Substitutions in a nanobody against a Pontibacter sorting domain

An alanine in a loop of the target offers a binder something distinctive: a small nonpolar side chain beside an accessible backbone. The target is a T9SS type A sorting domain-containing protein from Pontibacter, and the binder is a nanobody. Every structure and binding verdict here comes from computation, not experiment.

Target sequence: MECYLAESVTGLPDAITLRAFPSPFDNYLQVQVTSNEEQGSVIVLYNAQGRIIRSQANTLKRGINTISLTELDLASGIYFLKVTTADQQQVLKLVSE

Starting nanobody: QVQLQESGGGLVQPGGSLRLSCAASGSVFRITMMGWYRQVPGKERELVATITRAGFEVFADSARGRFTISRGNAKNTVYLQMNNLKPEDTAVYYCWSFYKGPKYKLTWGQGTQVTVSS

Modelled complex:
């Protein structure tokens, strides 16, 4: 269960959940954001030093939203995927090979 | 509908500062996040800064530490304070917003030119 940020949503149900695959990844990453409502979002992929690799604004529909990140060609290491909405953020730790 | 109007762009020397403003009008109470992106001609747009209704902020790596984003008291204006400007910050800066109407919409402004050169 990918519940890293469940405790960070104090007293509120999770409005979004975040998954990504494959894990580990290399030049391609599929991001699934499940949202309980239609809403705007900003999705950011960071490296371990906090440098932004990709960022984009997206409209999320209610239900499962699939977003593909391609042509990544990144060094092996730890990365972080952050999704920010009006009222929430979710972060997922990822590994690239 | 929401309309966005940018202002505050201009010509500045390296190391200088500018403050961009974006005023929203129309159904502004439905705005859930606002921000800025920029575009150099011939290149894709890049995210500069975002602020959400709850106050979460997102910055591009190139902007982090030098730029700040804030909202006005009525929450229908967003400001981008740009400090220690560099020639690579030269671009057209566009305000954008996500707005919740009958359908959730992304709205863009017309842009304001920022030029950093000696």
């Amino acid at each position: 269960m990918e519940c890293y940020l469940a405790e960070s949503v104090t007293g509120l149900p999770d409005a979004i959940t975040l998954r990504a695959f494959p894990s580990p990844f290399d030049n391609y990453l599929q991001v699934q954001v499940t949202s309980n409502e239609e809403q705007g979002s900003v999705i950011v992929l960071y490296n371990a030093q906090g440098r932004i690799i990709r960022s984009q604004a997206n409209t999320l529909k209610r239900g499962i939203n699939t977003i593909s990140l391609t042509e990544l060609d990144l060094a092996s290491g730890i990365y972080f995927l952050k999704v920010t909405t009006a009222d929430q953020q979710q972060v997922l730790k990822l590994v690239s090979e | 509908q929401v309309q966005l109007q940018e202002s505050g762009g201009g010509l500045v020397q390296p190391g200088g500062s500018l403050r961009l403003s974006c005023a929203a009008s129309g159904s502004v109470f439905r705005i859930t996040m606002m921000g800025w992106y920029r575009q150099v001609p011939g290149k894709e747009r890049e995210l500069v800064a975002t602020i959400t209704r709850a106050g979460f902020e997102v910055f591009a790596d190139s902007a982090r530490g030098r730029f700040t984003i804030s909202r006005g008291n009525a929450k229908n204006t967003v400001y981008l304070q740009m400090n220690n400007l560099k020639p690579e910050d030269t671009a057209v800066y566009y305000c954008w917003s996500f707005y919740k109407g009958p359908k959730y919409k992304l709205t863009w402004g017309q842009g304001t030119q920022v030029t950093v050169s000696s």

Numbering runs sequentially along each chain. That alanine is A86. At the start, nanobody CDR2 residues T52 and A54 hydrogen bond to its backbone, while R53 forms a salt bridge with target D87. CDR3 lies against target E38 to G40 and A57 to T59. Substitutions are always in the nanobody, and each variant is compared with the parent, the best design so far.

Variant T32I/T52K/R53E/F56L is predicted to be a severely compromised binder. It has no reliable docked position. T32 in CDR1 touched target A86, T52 bonded to it, and F56 covered T84 and D87 to Q89. R53E puts a negative charge where the partner of D87 was, a plausible cost, though the four changes cannot be separated.

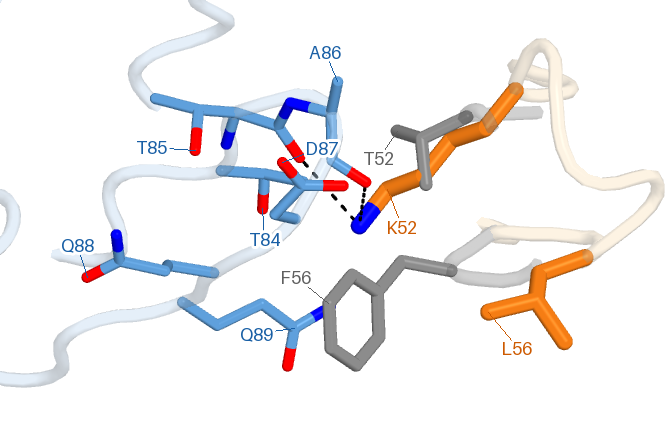
T52K and F56L beside target T84 to Q89, with old side chains gray, new ones orange and target residues blue. Dashes in these pictures mark polar contacts in a single prediction; only those that persist from model to model count as bonds in the text.

As far as predicted binding goes, V58I is beneficial, and it becomes the parent. This CDR2 residue contacts target V42 and T84 before and after. Isoleucine's extra carbon probably fills this largely nonpolar strand surface better, even though nanobody T50 loosens from V42 and R64 loses a hydrogen bond to target G50.

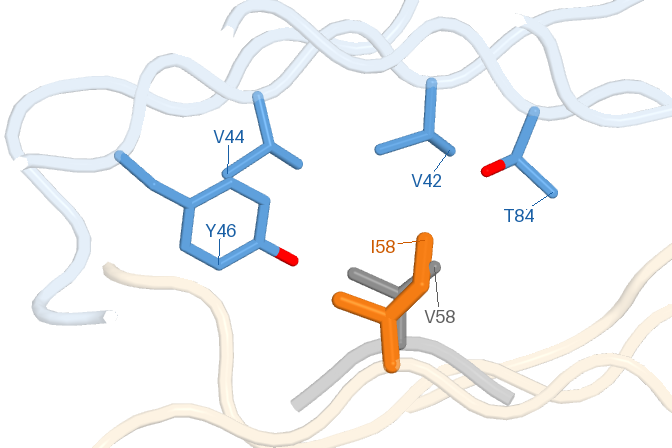
V58I with target V42, V44, Y46 and T84.

T50S/T52E/F56L/F98W is a large predicted regression. No dependable pose emerges. T50 only grazed target V42, but T52 bonded to A86, and F98 in CDR3 lay across G40 and A57 to T59. A glutamate near acidic D87 may be unwelcome, but no single culprit is established.

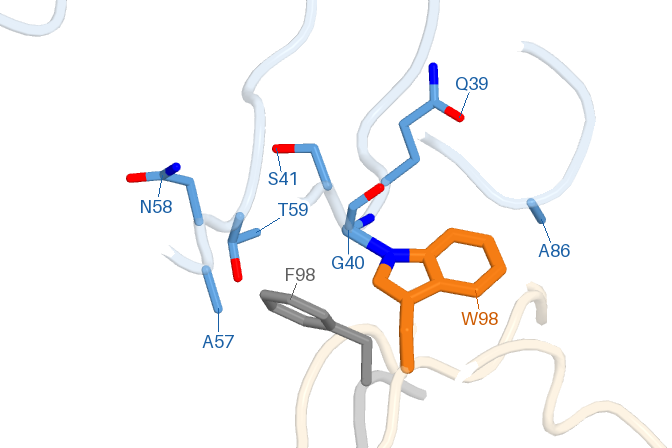
F98W with target Q39 to S41 and A57 to T59.

With F56L/E57I, modelled binding holds steady, and the parent stays. Leucine reaches the same target residues as phenylalanine, T84 and D87 to Q89, suggesting that the ring is dispensable. Position 57 goes from no stable contact to brushing Q89, while nanobody Y104 loses its backbone hydrogen bond to target E38.

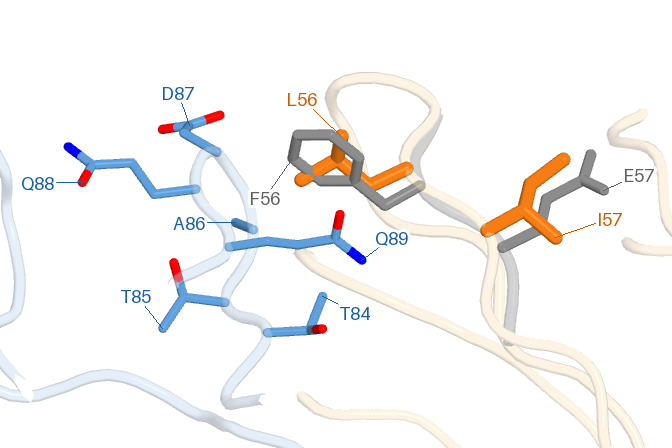
F56L and E57I with target T84 to Q89.

Variant F56Y/L106I behaves as a compromised binder in the prediction. Tyrosine keeps phenylalanine's partners but adds a hydroxyl, which may be costly to bury. In CDR3, position 106 loses its light touch on target A57, and F98 leaves T59. Either substitution could be responsible.

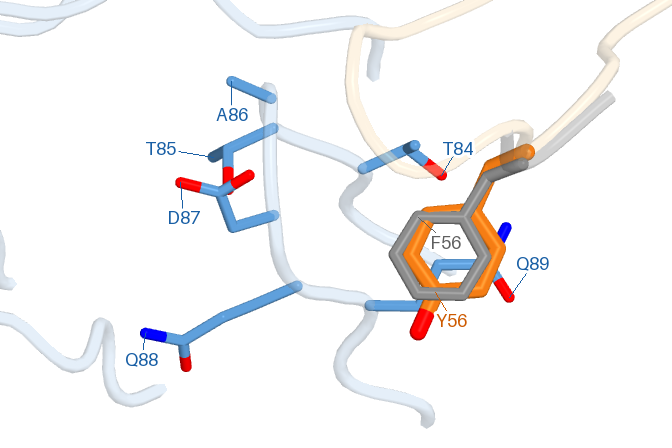
F56Y with target T84 to Q89.

For predicted binding, E57T is neutral, and it is not kept. The glutamate had no stable partner, and threonine only skims target K82 and Q89. Nanobody M33 slips off S41 and F56 off T84, so the small gains and losses may cancel.

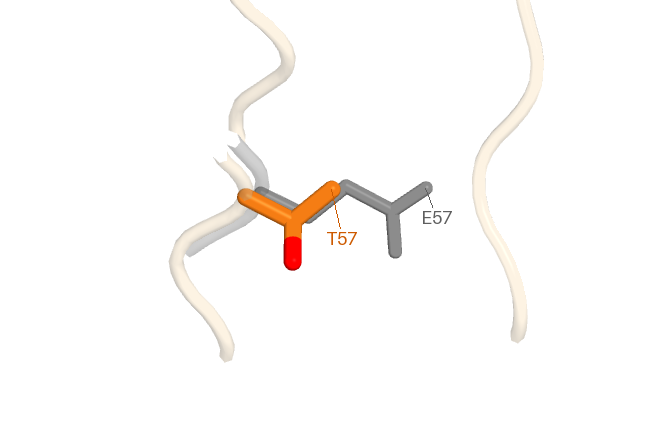
E57T, with no target residue near enough to be drawn.

F56L/E57T/F98M/K105R is a predicted improvement and becomes the parent. L56 preserves the old contacts, and T57 again skims K82 and Q89. M98 keeps target G40 and T59 but gives up A57 and N58, while R105 newly brushes T59. Nanobody Y104 now reaches T59, though it loses its bond to E38, and L106 settles against A57. Flexible methionine may let CDR3 seat better, but the credit belongs to the set.

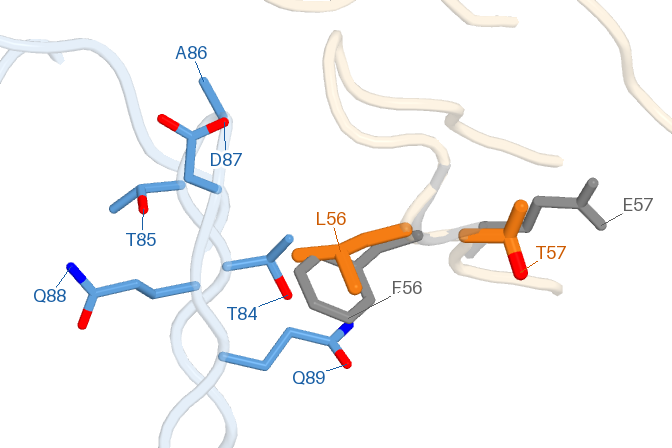
F56L and E57T with target T84 to Q89.

With L56R/I58V/Y104S/R105K, computed binding deteriorates sharply. The complex has no trustworthy arrangement. The variant puts a charge where L56 covered target T84, shortens I58 over V42 and V44, and strips the Y104 ring from E38, Q39 and T59. R105 had little contact to lose. The combined loss of nonpolar surface is a likely cause.

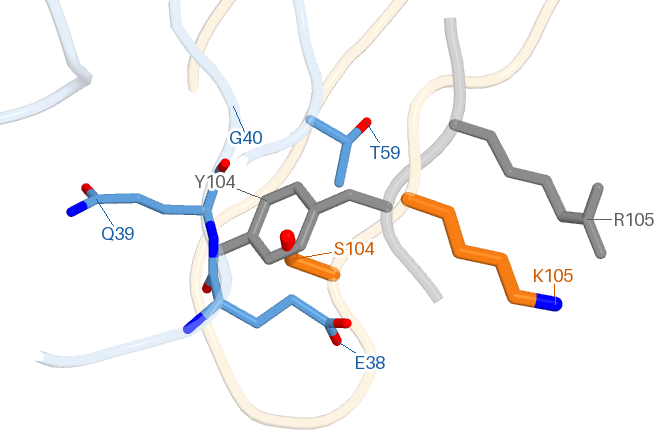
Y104S and R105K with target E38, Q39, G40 and T59.

Variant T57I/Y104S is modelled as a much poorer binder. I57 loses threonine's faint contacts. S104 hydrogen bonds to the backbone of target E38 and Q39 but no longer reaches T59, and nanobody L106 leaves A57. Isoleucine at 57 was tolerated earlier, so suspicion falls on the missing ring, whose coverage the new bonds apparently do not replace.

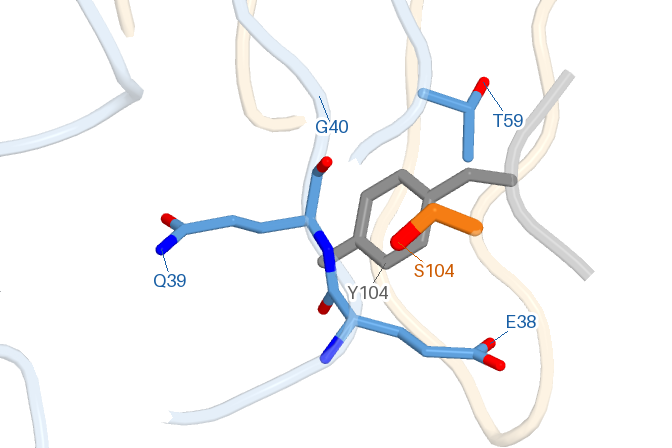
Y104S with target E38, Q39, G40 and T59.

As far as predicted binding goes, T52Y/R53W/L56R/K100S is highly detrimental. Docking becomes uncertain. Two bulky aromatics replace residues that met target A86, arginine again replaces L56, and K100 in CDR3 can no longer form its salt bridge with E38. Crowding at the loop is one possible explanation.

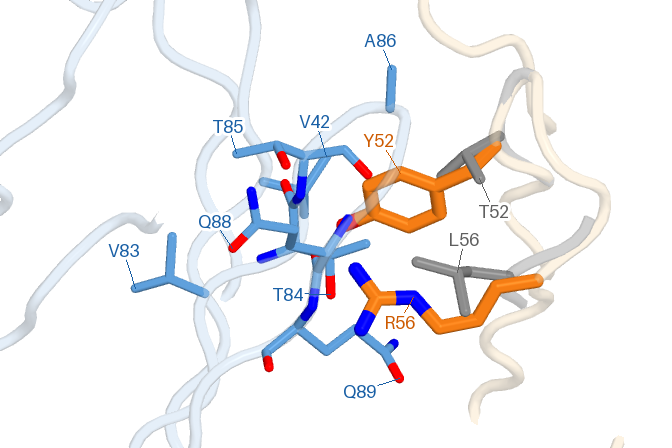
L56R and T52Y, laid onto the parent's pose, with target V42, T84 to A86, Q88 and Q89.

T52V/A54L/W96F/K100Y marks a steep predicted regression. Valine resembles threonine in shape but lacks its hydroxyl, and the hydrogen bond to target A86 disappears. So does the backbone bond from position 54, while L56 loses D87 and Q88. In CDR3, F96 keeps V42 but not A57, and Y100 forfeits the E38 salt bridge. CDR2's loosened hold probably matters, despite new M98 contacts.

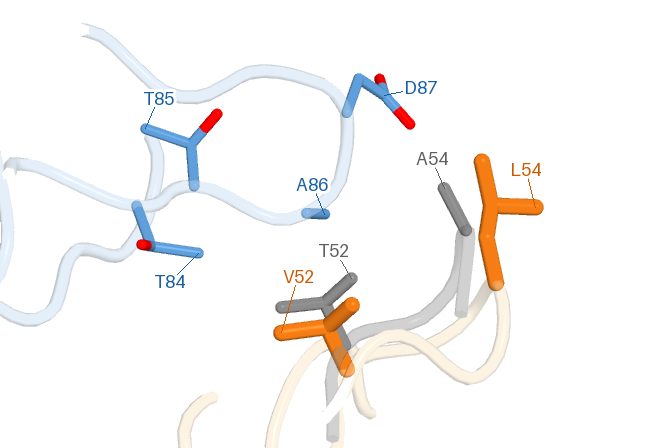
T52V and A54L with target T84 to D87.

With A54G/L106E, modelled binding improves, giving a new parent. G54 gives up alanine's contact with target D87 but retains the bond to A86, which needs only backbone. E106 touches A57 as leucine did, and framework D61 gains target G50. Glycine may ease the CDR2 turn, but the contacts do not clearly explain the gain or assign it to either change.

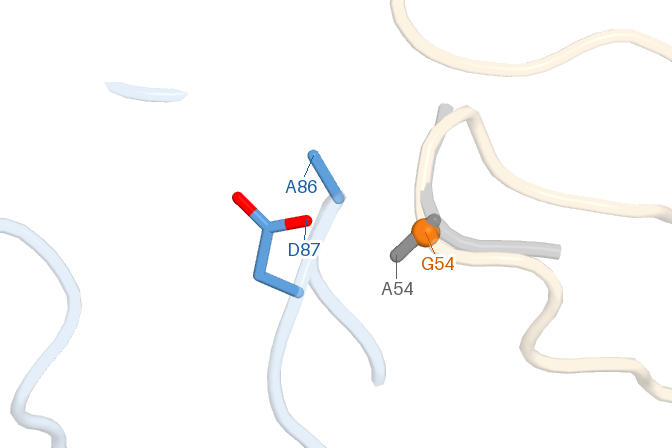
A54G with target A86 and D87.

Variant W96L/Y104N is predicted to be a badly compromised binder. L96 trades target V42 for A57. N104 makes a backbone hydrogen bond to T59 but abandons E38 to G40. In CDR2, R53 and G54 lose A86, and T57 loses a backbone bond to Q89, suggesting that removing both aromatics shifts the whole nanobody.

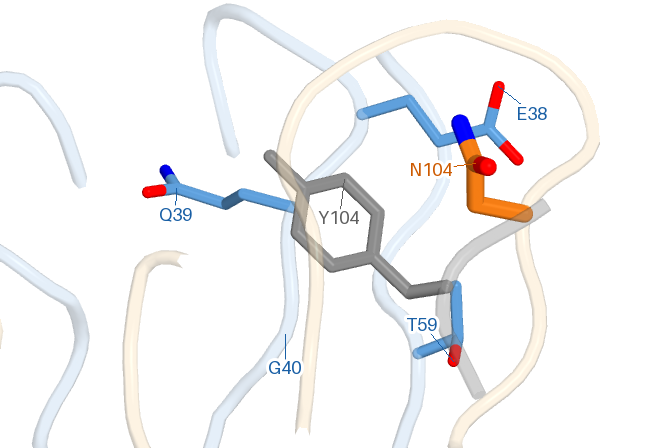
Y104N with target E38, Q39, G40 and T59.

For predicted binding, L56Q is strongly detrimental. Glutamine keeps target Q88 and Q89 but loses T84 and D87, and framework L47 leaves I52. This lone substitution is informative: although the neighbouring target residues are polar, their carbon portions appear to want a hydrophobic partner.

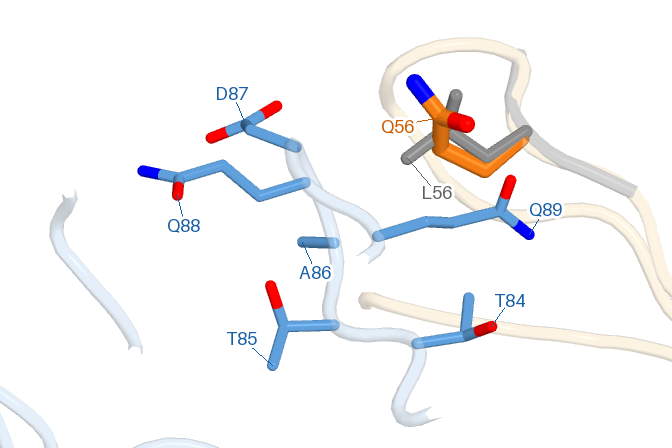
L56Q with target T84 to Q89.

F29S/M98W/P102G/Y104S brings no real predicted change, so the parent stays. Position 29 has no stable contact either way, G102 loses a slight touch on target E38, and S104 loses all of tyrosine's contacts. However, W98 covers Q39, G40 and T59 and hydrogen bonds to T59, while R105 gains a salt bridge with E38. Tryptophan plausibly substitutes for the missing tyrosine ring.

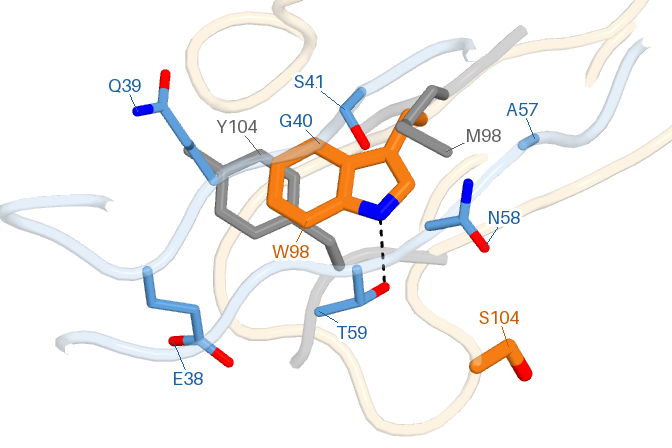
M98W and Y104S with target E38 to S41 and A57 to T59.

With R53L/I58V, computed binding deteriorates. L53 loses the salt bridge to target D87 and only grazes A86. V58 exchanges firm contact with V42, V44 and T84 for glancing ones. This agrees with the earlier preference for isoleucine, although the lost charge may also contribute.

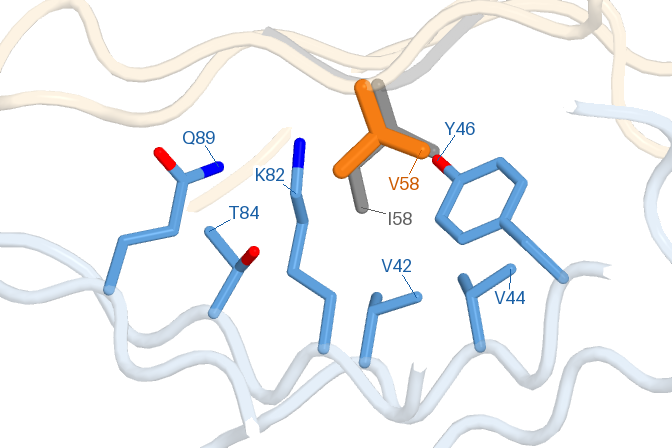
I58V with target V42, V44, Y46, K82, T84 and Q89.

The best design overall carries A54G/F56L/E57T/V58I/F98M/K105R/L106E. It is predicted to bind far better than the starting nanobody, with moderate confidence in the modelled interface.

Final nanobody: QVQLQESGGGLVQPGGSLRLSCAASGSVFRITMMGWYRQVPGKERELVATITRGGLTIFADSARGRFTISRGNAKNTVYLQMNNLKPEDTAVYYCWSMYKGPKYRETWGQGTQVTVSS

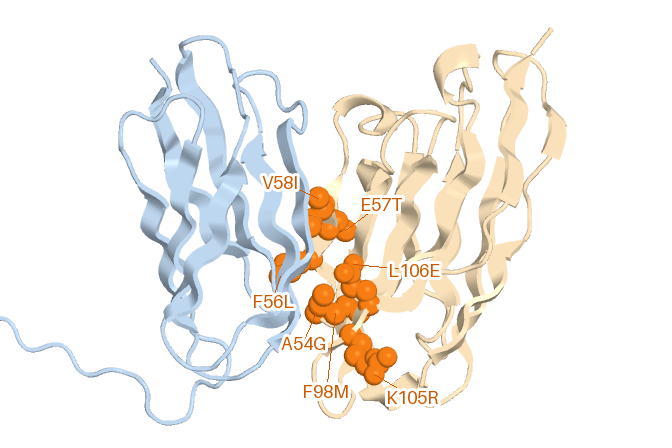
The final complex, with the target pale blue, the nanobody pale orange and side chains that differ from the start as orange spheres.

The predictions favor a binder that holds the target's A86 loop with a small hydroxyl side chain at 52, an unobstructed backbone at 54, and arginine at 53 facing D87, although these positions were only changed alongside others. Single substitutions give firmer support to a hydrophobic residue at 56, such as leucine, against T84 and Q88, and to isoleucine at 58 over V42 and T84.

In CDR3, the predictions favor W96 against target V42 and a large ring over Q39, G40 and T59, supplied by Y104 or perhaps by tryptophan at 98. They disfavor polar or charged residues at 56, bulk or charge at 52, and shrinking the CDR3 aromatics without replacing the surface they cover.